Reshaping a minibinder against ALG13

The surface this binder covers belongs to ALG13, a UDP-N-acetylglucosamine transferase subunit, here from a flea (Pulicidae). It includes a helix near the end of the chain that is rich in aromatic and aliphatic side chains, the proline-containing loop leading into it, and parts of two neighboring helices. Facing it is a 93-residue minibinder with four helices.

Nothing here has been made or tested in a lab; all structures and binding effects are computed. Each variant is built on the best design so far, the baseline, and compared with it.

Target sequence: MSTIFMTVGTTSFDDAVSAVLKEDVIEIFKESGFKHMIIQVGNTKLNLDSSITYPGFNISCYKFKNSIQDDILKADFVISHAGAGSCIEVLNAKKPLLVVVNEKLMGNHQMELANTLANLGCLRYCTISNIKEVLRMDFTLLNSPPEKNTDRFVKYLNGVMGF

Starting binder: MLRIRAESRAFRLANIFLRAFQNSDDNVSFDPALFNAFEELYAEEKEEEEEDEDDEDAYVRVLIRFIAKEFGAEENPELREVLERLEERFLRR

Folding the sequences together gives this model.
């Protein structure tokens, strides 16, 4: 149980990718017991090898796959951009989640779901400037998202639609 | 971004699901954050299938697919049935 998965979605987030590749961040990952990181880098402009080796820590990179679900399921910790789909998929898989927000985009709708989930204690978020401080927090303390009551959901739909 | 017209089939379905979400969670109102999540999910899928621009059926399919996954339709026959009936009501034939 030693793998980090990082995803930036369908676009790119090269500043976040560069931040996690810095040696001081890699040391935090190693101190936390991680040995591998897989990074989905999107349409990156960074000149990255598909495999990067540090003492005691390996990194694999790829741009896209048909699905990131297998990489989420293999991971013990997920770092994600603030995309709603990624956040929901990670939390449904019950994985600890750090969201890295782009400070230049703060105040748009991308943050609304991530802020809601963070206020419920279901994920942590950071900016690039404080990523190291947040990475040192205890992610085993995160809450599960509120449980959905599917029977009530279905009953409501049947009632409204007259089914 | 996604611009759902107020009287479109997709808009009507999205609001039905939003009210159903609010009814299914005793502790948390799923407010604009969930609606924005629907729009974001659609934008991600439309990026892959951008050839047809006026396709309310694409919006409807995204919404139904999201609900099926989020509530576990494979494991819940009643949910699967209600989603099939919603498809029949809201998709073009």
């Amino acid at each position: 149980m030693s793998t980090i998965f990082m995803t930036v979605g369908t676009t790119s987030f090269d500043d976040a990718v560069s931040a996690v590749l810095k040696e001081d961040v890699i040391e935090i990952f190693k101190e936390s017991g991680f040995k591998h990181m897989i990074i989905q880098v999107g349409n990156t402009k960074l000149n990255l090898d598909s495999s990067i080796t540090y003492p005691g820590f390996n990194i694999s990179c790829y741009k896209f796959k048909n699905s990131i679900q297998d990489d989420i399921l293999k991971a013990d910790f997920v770092i994600s951009h603030a995309g709603a789909g990624s956040c929901i998929e990670v939390l449904n898989a019950k994985k600890p989640l750090l969201v890295v927000v782009n400070e230049k985009l703060m105040g748009n709708h991308q943050m609304e779901l991530a802020n809601t989930l963070a206020n419920l204690g279901c994920l942590r978020y950071c900016t690039i400037s404080n990523i190291k401080e947040v990475l040192r927090m205890d992610f085993t303390l995160l809450n599960s998202p509120p449980e959905k009551n599917t029977d009530r959901f279905v009953k409501y739909l049947n009632g409204v639609m007259g089914f | 971004m996604l611009r759902i017209r107020a009287e479109s089939r997709a808009f009507r379905l999205a609001n039905i699901f939003l009210r159903a979400f609010q009814n299914s969670d005793d502790n948390v109102s799923f407010d604009p954050a969930l609606f924005n999540a629907f729009e974001e999910l659609y934008a991600e899928e439309k990026e892959e299938e951008e050839e047809d621009e006026d396709d309310e059926d694409a919006y409807v399919r995204v919404l139904i697919r999201f609900i099926a996954k989020e509530f576990g339709a494979e494991e819940n026959p009643e949910l699967r049935e209600v989603l099939e009936r919603l498809e029949e009501r809201f998709l073009r034939r």

Variant 1. The binder's Phe71 goes to Leu and Arg85 to His. Phe71, in helix 3, packs against target Lys148, Thr150 and Phe153, while Arg85, in helix 4, lies on target Phe163. The calculations indicate that the pair disfavors complex formation. No reliable pose emerges, so there are no new contacts to read. Leucine may cover less than the aromatic ring, or histidine may lack arginine's reach, but the two effects cannot be separated.

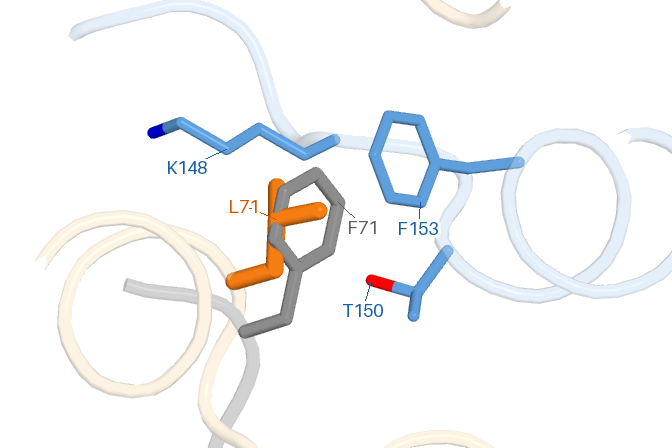
Binder Phe71 to Leu beside target Lys148, Thr150 and Phe153, with the old side chain in gray, the new one in orange and target residues in blue. Only one of the repeated predictions is pictured each time, with dashes for its possible hydrogen bonds; only those that persist from model to model count as bonds in the text.

Variant 2. The replacement is Asn23 to Val, in helix 1. Asn23 packs on target Tyr156 and makes a backbone hydrogen bond to target Arg152. As I read the prediction, this is a non-event for binding, and the baseline stands. Valine keeps both contacts, suggesting that neither depends on the asparagine's amide.

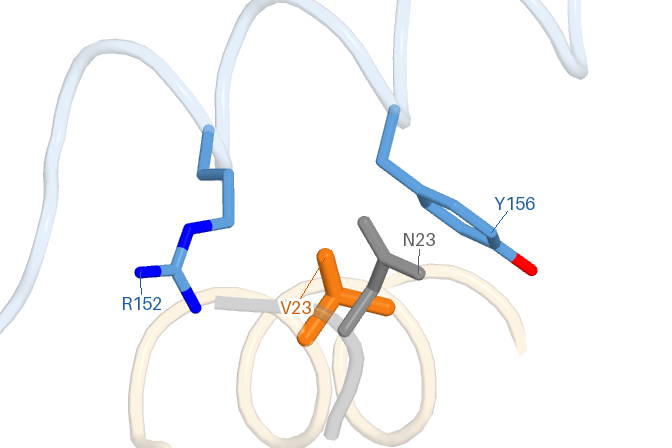
Asn23 to Val, shown with target Arg152 and Tyr156.

Variant 3. Here Ala20 goes to Val and Phe66 to Tyr. Ala20, in helix 1, sits against target Phe153, Tyr156 and Leu157, and Phe66, in helix 3, touches target Ile88. Adding these replacements should make predicted binding weaker, so neither is kept. The binder's placement becomes uncertain. A branched valine could crowd the three residues around position 20, though the added hydroxyl at 66 might also be responsible.

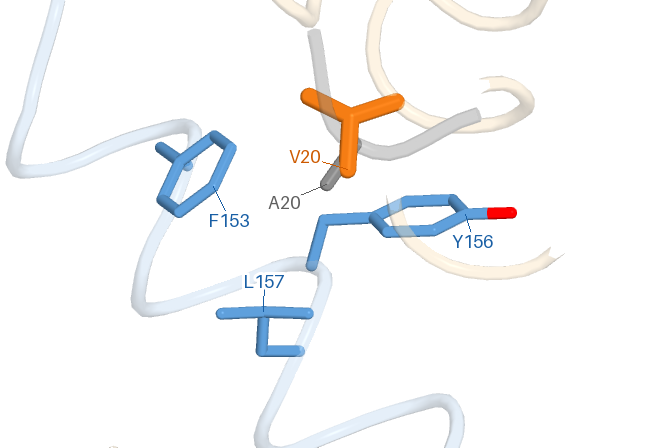
Ala20 to Val, overlaid on the earlier pose near target Phe153, Tyr156 and Leu157.

Variant 4. Two helix 2 residues change, Phe38 to Val and Leu41 to Arg. Phe38 has no persistent contact with the target, and Leu41 only grazes target Gly85. With both replacements in place, the target is modelled as engaged about as well as by the baseline, which stays. Neither new side chain settles against the target, which probably explains why such different chemistry matters so little.

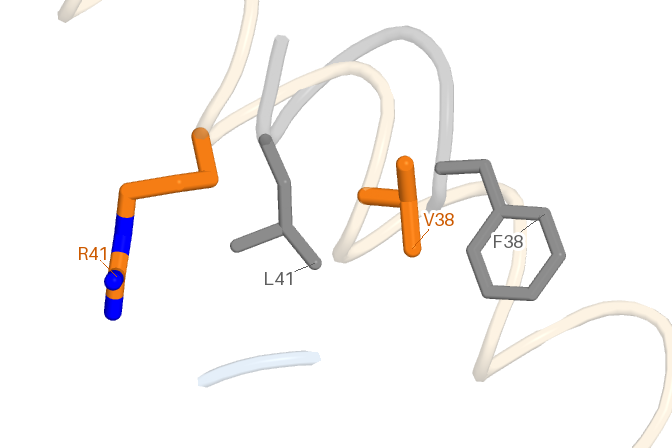
Leu41 to Arg and Phe38 to Val, with the old binder overlaid on the new pose and no target residue near enough to draw.

Variant 5. Leu79 to Gln alters a helix 4 residue that rests on target Thr150, Phe153 and Val154. The calculations indicate that this disfavors complex formation, and leucine stays. The model finds no dependable pose. Since the replacement comes alone, the loss belongs to it, probably because a polar amide sheds water on this largely hydrophobic patch without finding enough hydrogen bonds in return.

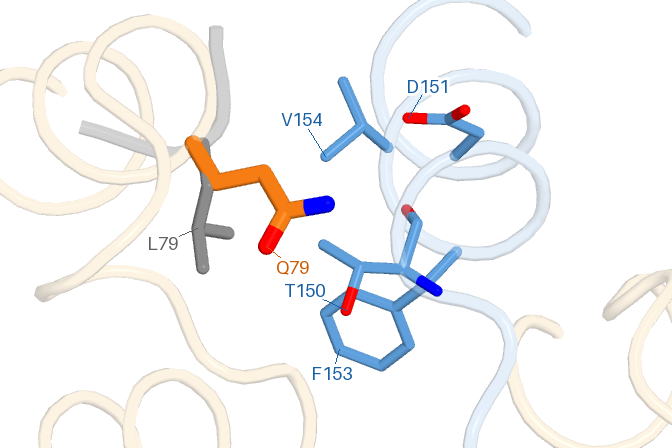
Leu79 to Gln, overlaid on the earlier pose near target Thr150, Asp151, Phe153 and Val154.

Variant 6. The replacements are Phe21 to Met in helix 1 and Asn36 to Ala in helix 2. Phe21 packs on target Phe153, while Asn36 touches target His109 and hydrogen-bonds to target Glu112. The way I see it, this is a predicted gain for binding, and it becomes the baseline. Met21 only brushes Phe153, and Ala36 just reaches target Ala84. Elsewhere, binder Phe30 and Leu34 gain packing on target Ile88, and binder Ser24 on target Arg152. Helix 2 may be settling into a better position, although neither replacement can claim that alone.

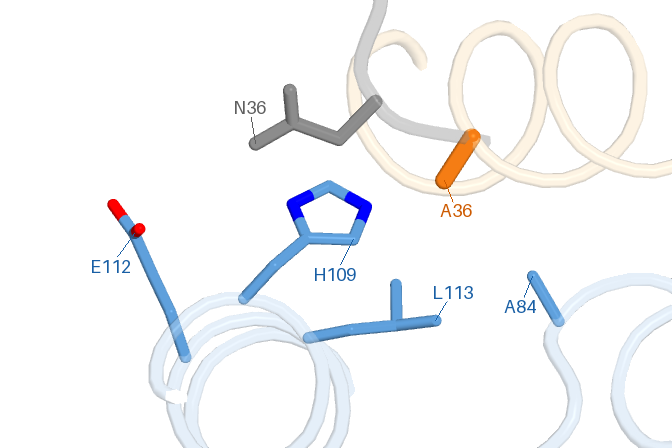
Asn36 to Ala, shown with target Ala84, His109, Glu112 and Leu113.

Variant 7. Next come Asn27 to Ile and Leu86 to Asp. Asn27, in the loop after helix 1, touches target Pro146, and Leu86, in helix 4, packs on target Met161 and Phe163. Adding the pair is expected to make binding much weaker, so both are dropped. No trustworthy pose remains. I suspect the cost of putting a carboxylate against two hydrophobic side chains, but the loop replacement could contribute.

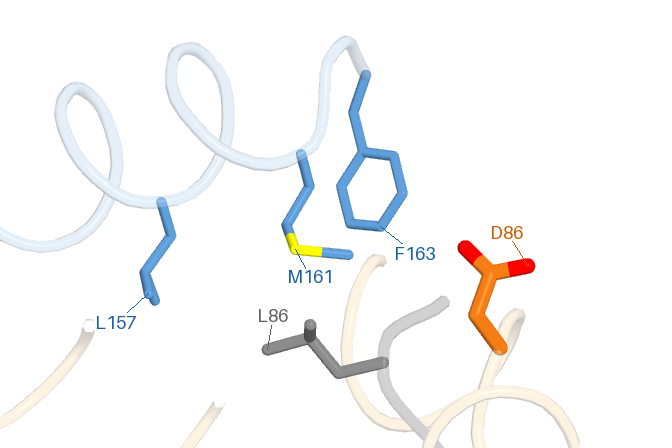
Leu86 to Asp, overlaid on the earlier pose near target Leu157, Met161 and Phe163.

Variant 8. This one combines Arg19 to Met with Phe71 to Leu. Arg19, in helix 1, lies on target Tyr156. Phe71 packs on target Lys148, Thr150 and Phe153, with a backbone hydrogen bond to Thr150. With these replacements in place, predicted engagement is far worse than the baseline's, and they are discarded. The pose is again unresolved. Two losses sharing Leu71 suggest that the ring matters, though that replacement is never isolated.

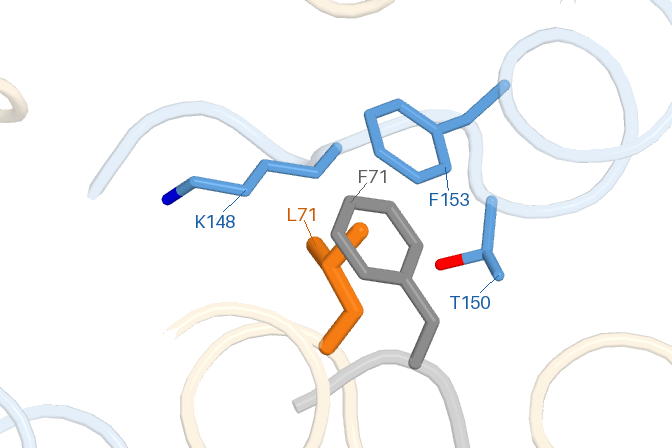
Phe71 to Leu, shown with target Lys148, Thr150 and Phe153.

Variant 9. Ser24 goes to Tyr and Phe90 to Met. Ser24, at the end of helix 1, nestles against target Asn149, Arg152 and Phe153, and Phe90, in helix 4, touches target Met161. The calculations indicate that the pair strongly disfavors complex formation, leaving the baseline unchanged. The binder cannot be placed with confidence. Tyrosine may be too bulky for the serine's niche, and losing the ring at 90 may add to the cost.

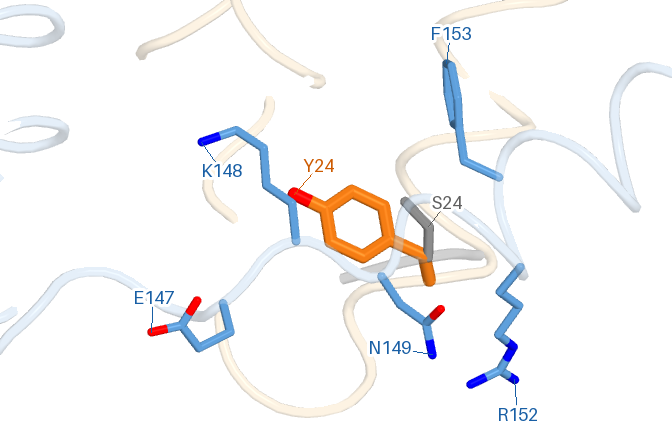
Ser24 to Tyr, shown with target Glu147, Lys148, Asn149, Arg152 and Phe153.

Variant 10. Two neighbors in helix 2 change, Ser29 to Ala and Phe30 to Tyr. Ser29 touches target Leu120, while Phe30 spans target Ile88, Leu117, Leu120, Pro145 and Pro146. I read the prediction as a gain for binding, and both replacements carry forward. Tyr30 keeps the same partners, Ala29 lightly touches target Thr116 and Leu120, and binder Phe71 stops packing on target Thr150. These contacts do not explain the gain, though alanine's preference for helices might help.

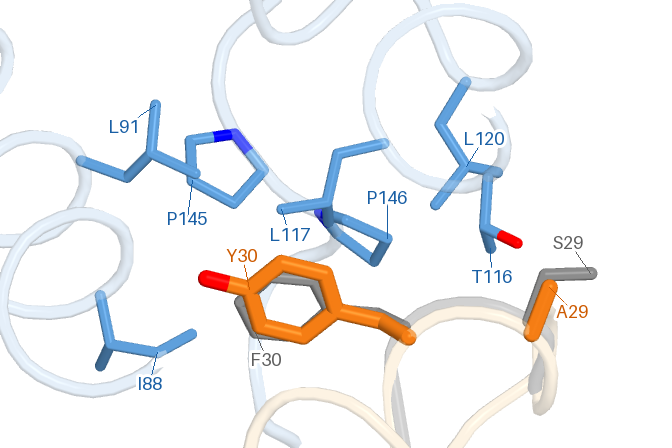
Phe30 to Tyr and Ser29 to Ala, shown with target Ile88, Leu91, Thr116, Leu117, Leu120, Pro145 and Pro146.

Variant 11. The replacements are Ser24 to Ala and Ala33 to Val. Ser24 still meets target Asn149, Arg152 and Phe153, and Ala33, in helix 2, touches target Leu117. Adding these should make predicted binding much tighter, giving a new baseline. Ala24 packs on Arg152 and Phe153 and restores a backbone-to-backbone hydrogen bond with Asn149 seen in the starting design. Val33 reaches target Ile88 as well as Leu117. Binder Leu86 gains contact with target Leu157, while binder Ala37 loses Ile88. A close, nonpolar fit at 24 and better filling at 33 are both plausible causes.

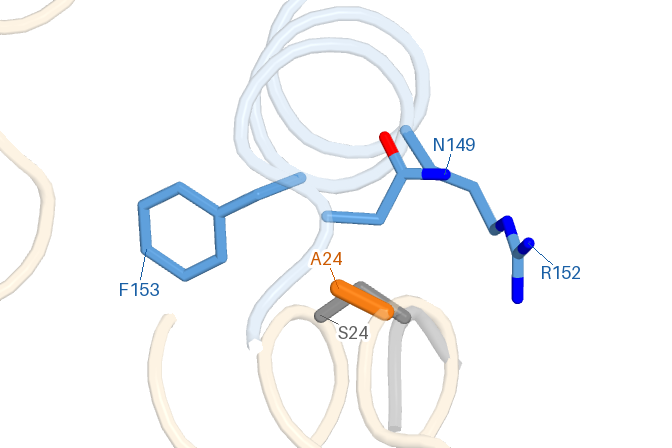
Ser24 to Ala, shown with target Asn149, Arg152 and Phe153.

Variant 12. Here Arg19 goes to Leu and Glu70 to Asp. Arg19 rests on target Tyr156, and Glu70, in helix 3, hydrogen-bonds to target Asn92 and forms a salt bridge with target Lys148. With the pair in place, the target is predicted to be engaged far worse than by the baseline, so neither is kept. Leu19 still touches Tyr156. Asp70 holds the salt bridge but loses Asn92, and binder Leu34 and Leu79 slip off target Lys148 and Thr150, respectively. Aspartate may be too short to serve both partners. However, both variants that remove Arg19 fare badly, so it may matter too.

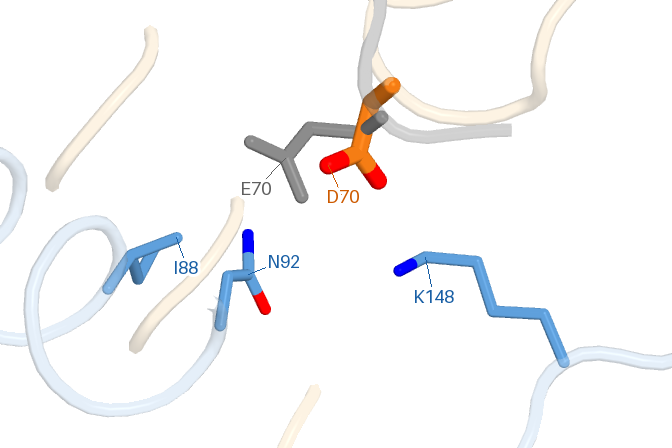
Glu70 to Asp, shown with target Ile88, Asn92 and Lys148.

Variant 13. Tyr30 goes to Leu and Ala37 to Leu, both in helix 2. Tyr30 covers target Ile88, Leu117, Leu120, Pro145 and Pro146, while Ala37 touches target Ala84. The calculations indicate that this strongly disfavors complex formation, and the baseline holds. Leu30 retains only Leu120 and Pro146. Leu37 adds Ile88 and binder Val33 gains target Thr116, but binder Leu34 loses Ile88 and binder Glu70 loses its hydrogen bond to target Asn92. Leucine probably underfills the ring's site, while extra bulk at 37 may displace its neighbors.

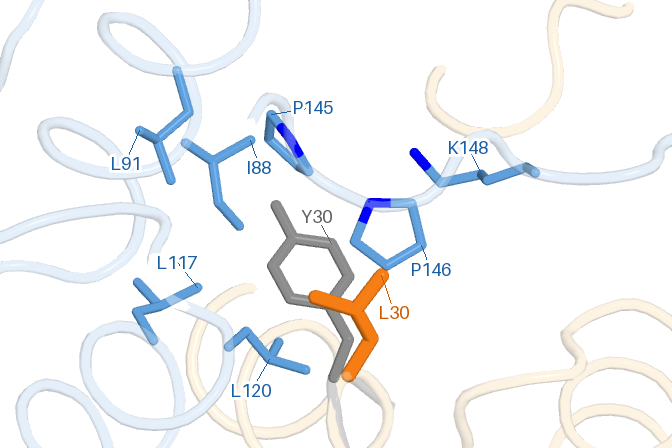
Tyr30 to Leu, shown with target Ile88, Leu91, Leu117, Leu120, Pro145, Pro146 and Lys148.

Variant 14. Asp25 to Thr changes a loop residue that only skims target Glu147 and Lys148. The way I see it, this is a predicted gain for binding, and it joins the baseline. Threonine touches those residues just as lightly. However, binder Asp26 now packs on Glu147 and makes a backbone-to-backbone hydrogen bond with it, and binder Asn27 reaches target Leu120. Binder Met21, Ala24 and Leu34 give up target Phe153, Arg152 and Lys148, respectively. Removing a negative charge near Glu147 may let the two loops draw together.

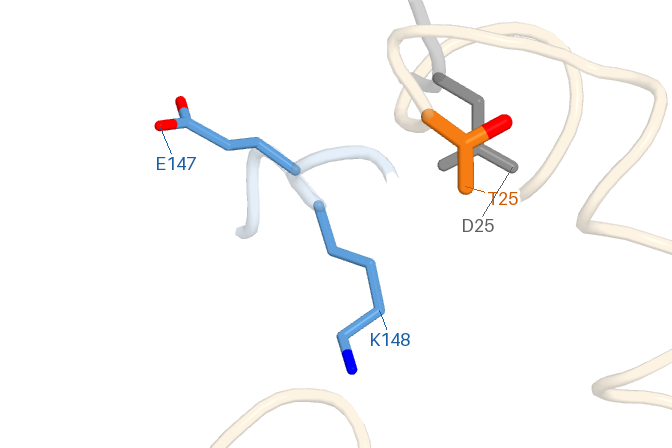
Asp25 to Thr, shown with target Glu147 and Lys148.

Variant 15. The replacements are Ala20 to Gly and Pro32 to Arg. Ala20 packs on target Phe153, Tyr156 and Leu157, while Pro32, in helix 2, has no lasting target contact. Adding the pair should leave predicted binding about the same, so the baseline stays. Gly20 barely meets Phe153 and Tyr156, and Arg32 finds no steady partner. Binder Thr25 and Tyr30 gain packing on target Lys148 and Ile88, respectively, while the new Asp26 and Asn27 contacts disappear. These shifts may cancel out, and position 20 seems to tolerate shrinking.

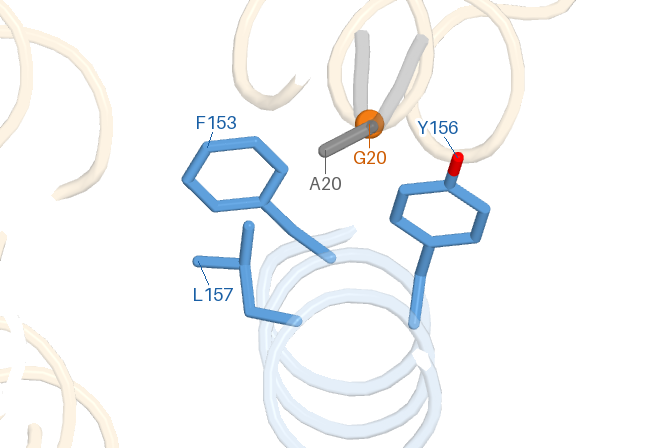
Ala20 to Gly, shown with target Phe153, Tyr156 and Leu157.

The best design is variant 14, which carries Phe21 to Met, Ser24 to Ala, Asp25 to Thr, Ser29 to Ala, Phe30 to Tyr, Ala33 to Val and Asn36 to Ala. It is predicted to bind far better than the start, with a confidently modelled interface.

Final binder: MLRIRAESRAFRLANIFLRAMQNATDNVAYDPVLFAAFEELYAEEKEEEEEDEDDEDAYVRVLIRFIAKEFGAEENPELREVLERLEERFLRR

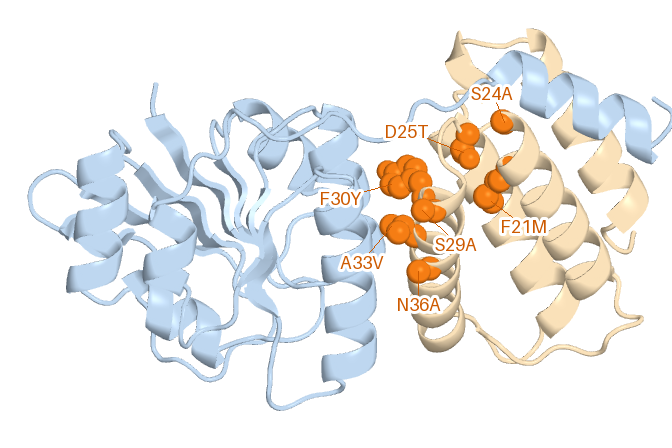
The final complex, with the target in pale blue, the binder in pale orange and side chains that differ from the start as orange spheres.

What does this target want? The predictions favor hydrophobic cover along its Phe153 to Phe163 stretch, supplied by binder Phe17, Ile67, Phe71, Leu79, Val82, Leu86 and Phe90. They favor small side chains at binder positions 20 and 24, where helix 1 comes close. Over the target's Ile88, Leu117, Leu120 and loop prolines, they favor an aromatic ring at binder position 30, with valine at 33 and alanine at 37. Among polar contacts, they favor keeping binder Glu70 between target Asn92 and Lys148, Arg19 on target Tyr156, and an uncharged threonine at 25. Binder positions 23, 32, 38 and 41 look more forgiving.

The predictions argue against polar or charged side chains at binder positions 79 and 86, extra bulk at 20 and 24, leucine in place of the rings at 30 and 71, and a shorter acid at 70. Of those warnings, only glutamine at 79 rests on a lone replacement; the rest are inferred from pairs.